# Nanobody changes against an Abi-like protein from Hyphomonas

A proline flanked by acidic residues, just where a loop runs into a helix, marks this site on an Abi-like family protein from Hyphomonas. The binder is a 113-residue nanobody. All structures and outcomes here are computed predictions, and none comes from an assay.

Target sequence: MLYDKPPTSGDEQISLLKGRGLVCADEALVRRWLVTVGYYRLSAYWLPYELPPPVGQTRSKTFAPDTPFESIVDIYTFDRQLRLLVTEAIER

Starting nanobody: DVQLQASGGGSVQAGGSLRLSCVASQNVSIFSAMGWYRQVPGSQRERVALITRTSTNYAGSVEGRFTISRDNAKNSIYLQMNNLKPEDSAVYYCRAFRFGSYWGQGTQVTVSS

Co-folded model of the target and the binder:
Amino acid sequence: MLYDKPPTSGDEQISLLKGRGLVCADEALVRRWLVTVGYYRLSAYWLPYELPPPVGQTRSKTFAPDTPFESIVDIYTFDRQLRLLVTEAIER
Amino acid sequence: DVQLQASGGGSVQAGGSLRLSCVASQNVSIFSAMGWYRQVPGSQRERVALITRTSTNYAGSVEGRFTISRDNAKNSIYLQMNNLKPEDSAVYYCRAFRFGSYWGQGTQVTVSS
């Protein structure tokens, strides 16, 4: 059976990410982040955890073994905190 | 720099129990996740159990028999292994995630029939 439509729901997105090697121990948490931040925006933060791309490709779209979703949460949160500190320093 | 020290391995007959400990050099609350992995010679390390801030995850082969837990006061995680089977024999490693990941030294578990 071919499945050819893009992921459009939280459950489909979670299944896609798990198939690419992401560990989703708390699926309710993953779903909440996908809904609130969005798949595309979150994807910018998981790129560093992808395996190196195969020759002739720009991305492997495969996570390093056993990457937990919580690592992506931590990077996103760190980036947001850093941006707030920089903004506060500029506005002094 | 994170150091992890695993202990508690040993030999036990099938049906027995063991408890593994992993002590971190850092407060375990800083990690995105921690877990236990195991490896038999000639195979890749496989995840046995993972503990996050809100949840746990188990390999299907150990679910219901193994329990991962965390004690923040002792900077430790544990793996309680009950009803051990010969196929559980392996070197067990702890792993911690904080942006990257860190491995502890292995502790051997041997289950005889």

Numbering is sequential along each chain rather than by an antibody scheme. The proline is target P68, with D66 before it and E70 and D74 in the following helix. Each mutant is made from the parent, the best design so far. Changes are always in the nanobody, and the residues they contact belong to the target.

## 1. F97W

F97, in CDR3, rests against target P68. With tryptophan here, the modelled interface improves. W97 keeps P68 and also reaches D66, although binder F99 loses its packing on D74. The larger ring probably covers more of the loop. F97W is carried forward.

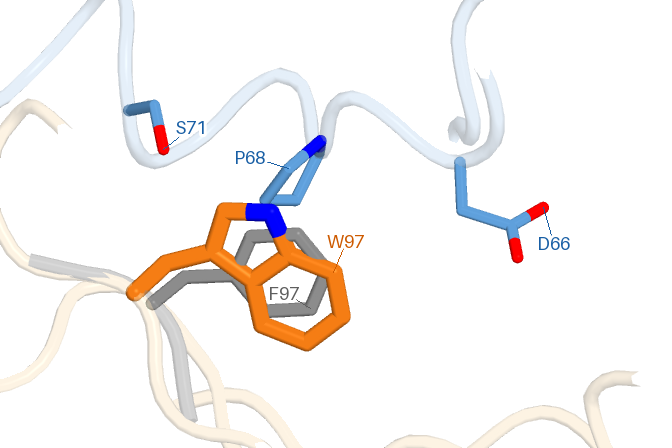
F97W near target D66, P68 and S71, with the old side chain gray, the new one orange and the target's residues blue. Each close-up shows one of several predicted models, with close polar atoms joined by dashes; the text goes by what most predictions agree on, which may be fewer bonds.

## 2. T54A

T54, in CDR2, hydrogen-bonds to target D26. The mutant ranks lower. Alanine has no hydroxyl and only grazes D26, so it may be too small or too nonpolar for this spot. The parent keeps T54.

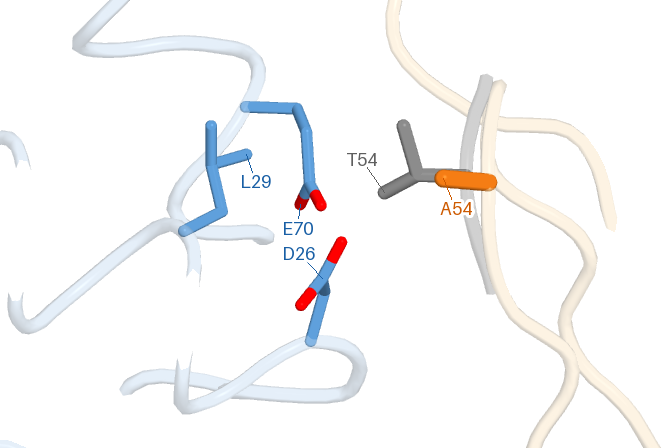
T54A with target D26, L29 and E70.

## 3. S32H/T52L/T54K

S32 in CDR1 lies against target E70 and S71 and hydrogen-bonds to D74. In CDR2, T52 touches E70 and T54 bonds to D26. Predicted affinity decreases sharply, and no reliable binding position emerges. Three larger side chains may crowd this acidic surface.

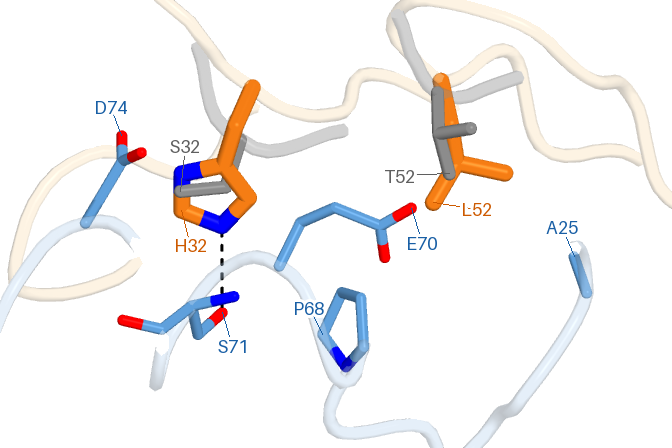
S32H and T52L with target A25, P68, E70, S71 and D74.

## 4. S55A/N57D

In CDR2, S55 sits against target A25 and D26 and hydrogen-bonds to the A25 backbone, while N57 brushes A25. The mutant is a better predicted binder. A55 keeps the packing without the hydrogen bond, and D57 remains marginal, so the contacts do not explain the gain. Both changes join the parent.

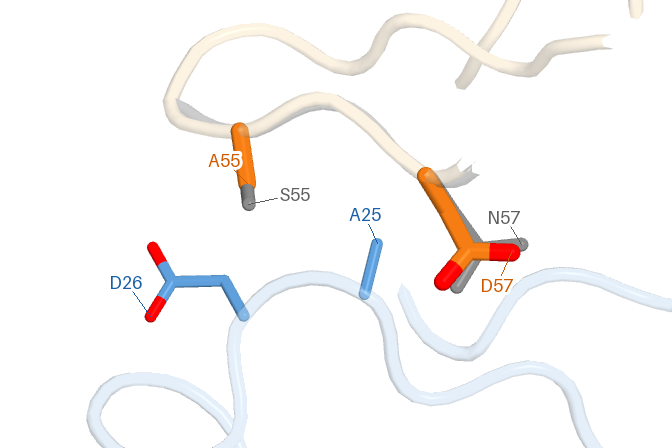
S55A and N57D beside target A25 and D26.

## 5. F31Y/S32N/W97Y

F31 in CDR1 skims target D74, S32 bonds to it, and W97 covers D66 and P68. The modelled interface deteriorates greatly. Y31 has no stable contact, N32 keeps the D74 bond but leaves S71, and Y97 trades packing on D66 for a backbone hydrogen bond. That bond may be a poor substitute for a broad ring, though any of the changes could be responsible.

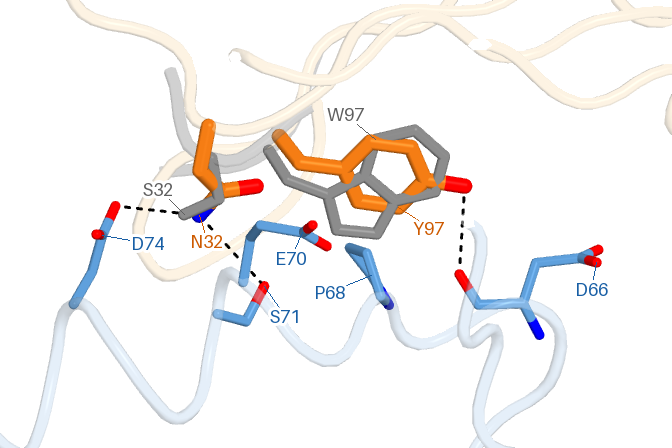
S32N and W97Y with target D66, P68, E70, S71 and D74.

## 6. L50Q/A55K/D57Y

These CDR2 positions all face target A25: L50 lightly touches it and V23, A55 packs against it and D26, and D57 grazes it. The mutant ranks far lower. Q50 makes only faint contacts, K55 keeps the same partners, and Y57 finds none consistently. A polar group may suit the V23 patch poorly, and lysine evidently cannot rescue the set by lying beside D26.

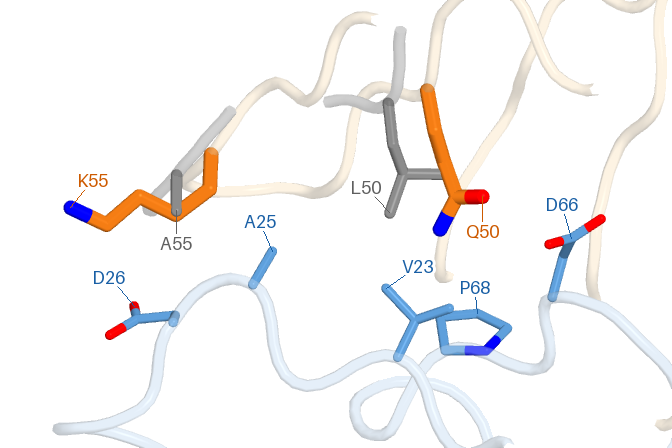
A55K and L50Q with target V23, A25, D26, D66 and P68.

## 7. D57N/W97F

Both changes restore starting residues, replacing D57 at the edge of target A25 and W97 over D66 and P68. Predicted affinity decreases. N57 settles against A25, but F97 reaches only P68. The lost D66 contact is a likely cause, in agreement with mutant 1.

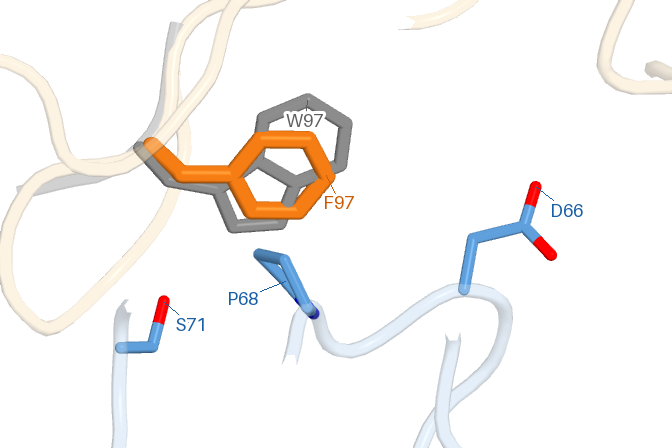
W97F with target D66, P68 and S71.

## 8. R53Y/R95F

R53 in CDR2 forms a salt bridge with target D74, and R95 in CDR3 lies at the fringe of P65 and D66. This is a much poorer predicted binder, with no dependable placement on the target. Removing two positive charges facing an acidic site plausibly contributes.

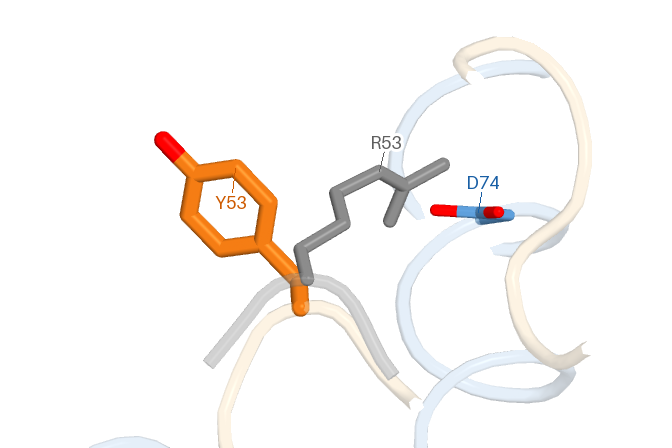
R53Y near target D74, with the mutant laid onto the parent's pose.

## 9. S32A/R95E

S32 supplies a hydrogen bond to target D74, while R95 only skirts P65 and D66. The pair is expected to reduce affinity severely, and the model cannot place the nanobody with confidence. Alanine lacks the bonding hydroxyl, and E95 may be repelled by D66.

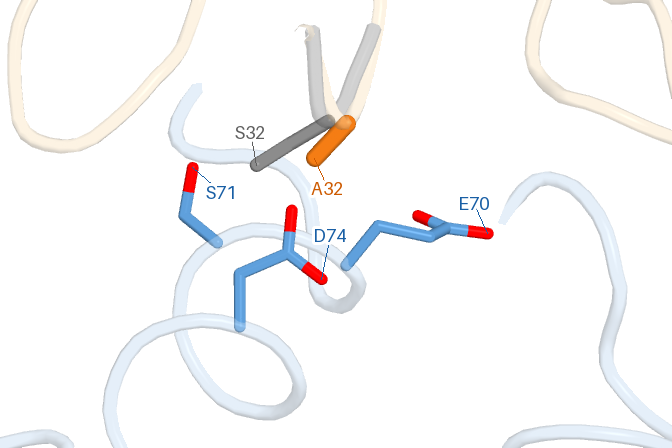
S32A with target E70, S71 and D74, the mutant laid onto the parent's pose.

## 10. R53S/D57E/F99Q

R53 pairs with target D74 and D57 brushes A25. F99, in CDR3, lies on I75 and F78 and makes a backbone hydrogen bond to Y49. The mutant ranks lower. S53 loses contact, E57 stays peripheral, and Q99 merely grazes Y49. Losing both the salt bridge and the hydrophobic packing probably accounts for the drop.

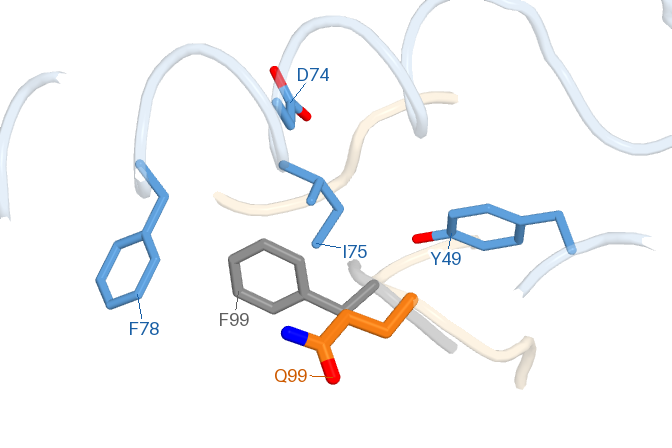
F99Q with target Y49, D74, I75 and F78.

## 11. S32N/T52N/R53K

S32, T52 and R53 together engage target E70 and D74. Predicted affinity decreases steeply, leaving no trustworthy pose. Every replacement is polar and lysine keeps the positive charge, which suggests that side-chain shape matters here too.

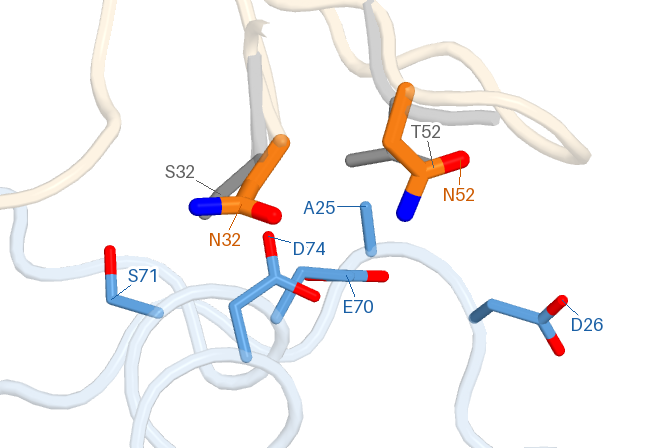
S32N and T52N with target A25, D26, E70, S71 and D74, the mutant laid onto the parent's pose.

## 12. L50Y/R53G/D57E

L50 and D57 lightly touch the target loop around A25, and R53 holds D74. The modelled interface deteriorates. Y50 packs against V23, A25 and P68, E57 remains marginal, and binder R95 gains a salt bridge to D66. G53 contacts nothing steadily, and the lost D74 bridge may outweigh those gains.

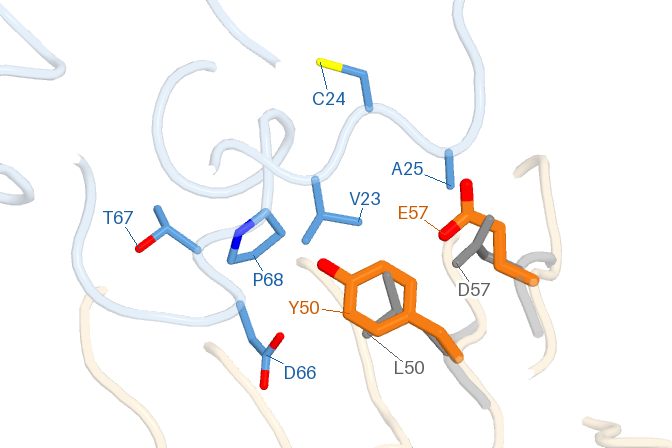
L50Y and D57E with target V23, C24, A25, D66, T67 and P68.

## 13. D57V/R95F/F99W

D57 and R95 have only glancing contacts, with target A25 and with P65 and D66 respectively, whereas F99 rests on I75 and F78. The mutant ranks far lower, and its position on the target is uncertain. Tryptophan may be too bulky, but R95F also appears in mutant 8, which has a similar result.

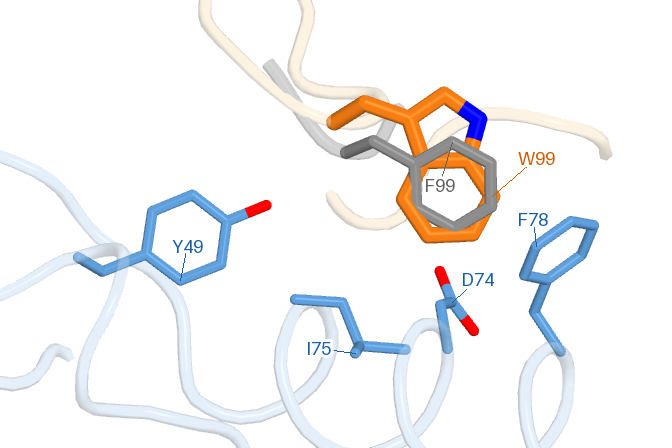
F99W with target Y49, D74, I75 and F78.

## 14. T52V/R53D/F99L

T52 touches target E70, R53 pairs with D74, and F99 meets Y49, I75 and F78. The result is a poorer predicted binder. V52 keeps E70, and L99 keeps the hydrophobic packing but moves its backbone bond from Y49 to D74. D53 makes no lasting contact, and binder S32 loses its D74 bond. Charge reversal near D74 is a plausible cause.

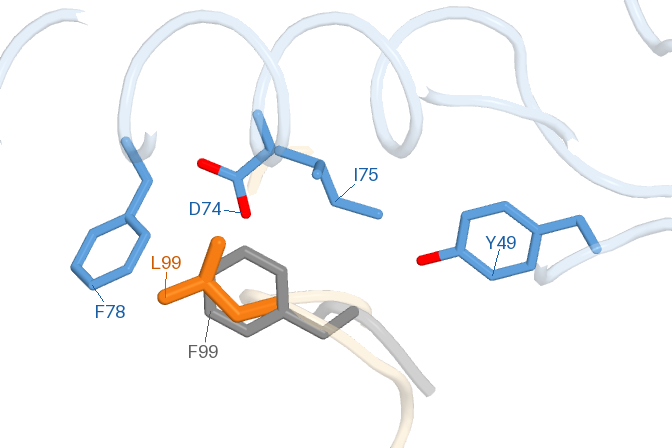
F99L with target Y49, D74, I75 and F78.

## 15. A33N/T56I/F99P

A33 in CDR1 sits against target P68, T56 in CDR2 skims A25, and F99 bonds through its backbone to Y49. These changes are expected to reduce affinity greatly, and no convincing complex forms. Asparagine may crowd P68, while proline removes the aromatic ring and constrains the CDR3 backbone.

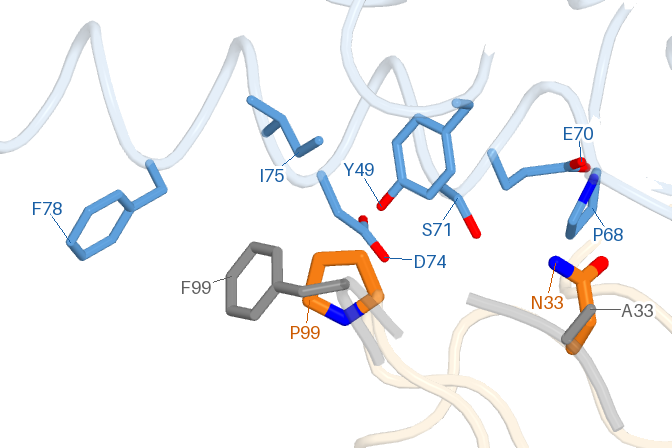
F99P and A33N with target Y49, P68, E70, S71, D74, I75 and F78.

## 16. S29I/A55G

Binder S29, in CDR1, has no regular partner, and A55 packs against target A25 and D26. Predicted affinity is essentially unchanged. I29 stays out of contact and G55 loosens the packing, perhaps offset by a new bond from T52 to target E70 and closer D57 contacts with V23 and A25. The parent is retained.

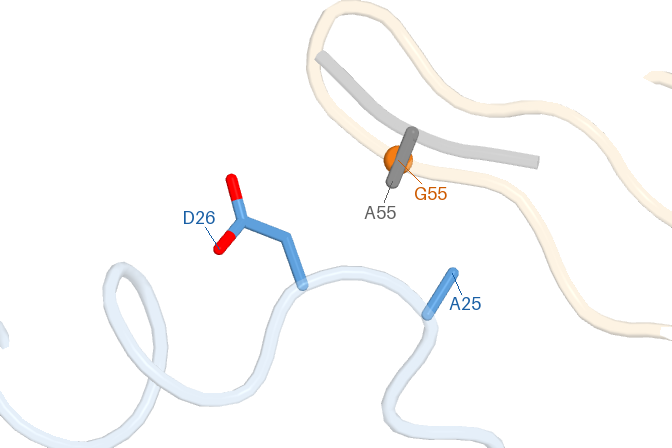
A55G beside target A25 and D26.

## 17. S29L/F31I/L50M

Binder S29 is out of steady contact, F31 grazes target D74, and L50 only brushes V23 and A25. Predicted affinity increases. The CDR1 replacements add no contacts, but M50 packs against V23 and P68. Its flexible, nonpolar chain may bridge the two loops, although no mutant tests it alone. All three changes are carried forward.

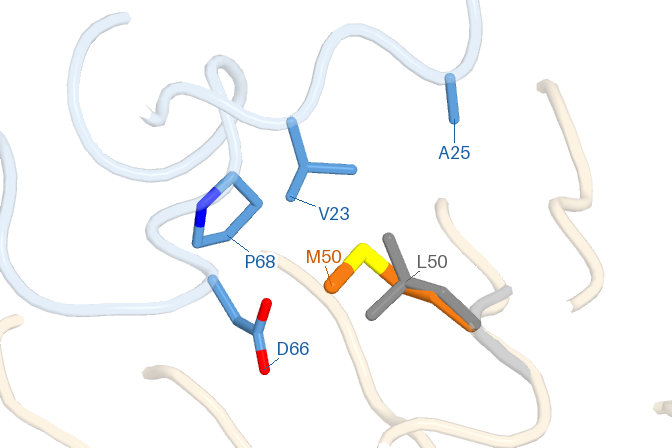
L50M with target V23, A25, D66 and P68.

## 18. I31Y/R95Q/F99I

I31 skims target D74, R95 borders P65 and D66, and F99 lies on I75 and F78. The modelled interface deteriorates badly, with no reliable pose. Every mutant replacing R95 shares this result, hinting that its charge or structural role matters despite its light contact.

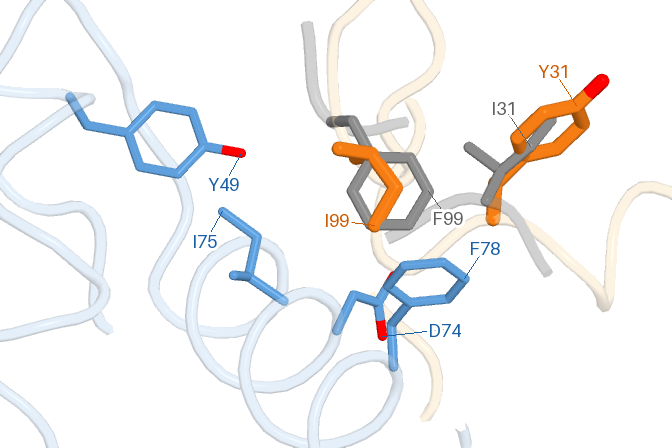
F99I and I31Y with target Y49, D74, I75 and F78.

## 19. T54N

T54 hydrogen-bonds to target D26. The mutant ranks about level with the parent, which is kept. N54 only brushes D26, so that bond seems dispensable in this parent. Asparagine may retain polarity or bulk that alanine lacks in mutant 2.

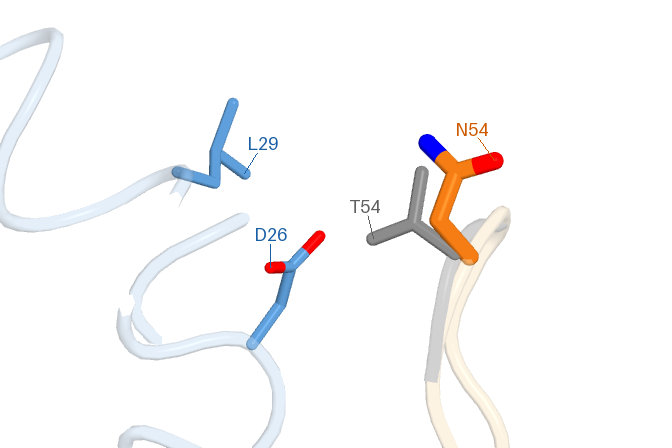
T54N with target D26 and L29.

## What this target wants from a binder

The best design is mutant 17, carrying S29L/F31I/L50M/S55A/N57D/F97W. It ranks far higher than the start, and its interface is predicted with confidence.

Final nanobody: DVQLQASGGGSVQAGGSLRLSCVASQNVLIISAMGWYRQVPGSQRERVAMITRTATDYAGSVEGRFTISRDNAKNSIYLQMNNLKPEDSAVYYCRAWRFGSYWGQGTQVTVSS

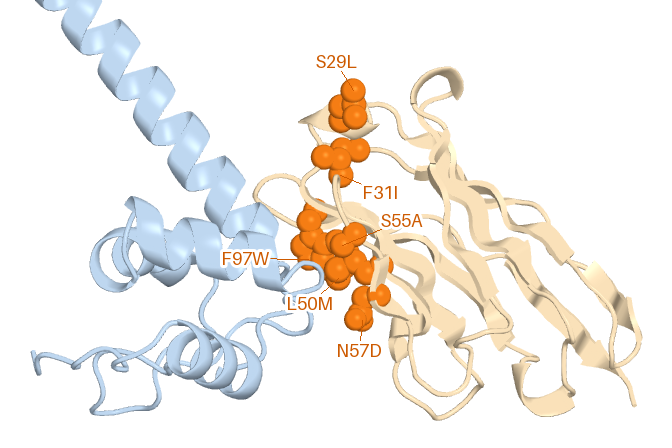
The final complex, with the target pale blue, the binder pale orange and the side chains that differ from the start as orange spheres.

The predictions favor nonpolar cover for target P68, supplied by binder A33, M50 and W97. Tryptophan at 97 is the only gain traced to a single change. They also favor a hydrophobic residue at 99 against target I75 and F78, with phenylalanine retained throughout.

The target's acids are met by polar and positive partners. Binder S32 and R53 engage D74, T52 lies against E70, and framework Y37 and R47 hold D66, though those last two are never varied. Near target A25 and D26, the predictions favor a small residue at 55 and threonine or asparagine at 54.

They disfavor alanine at 54, replacing R53 or R95, and enlarging the side chains at 32 and 33. Apart from position 54, these cautions rest on combined changes, so each residue's share remains uncertain.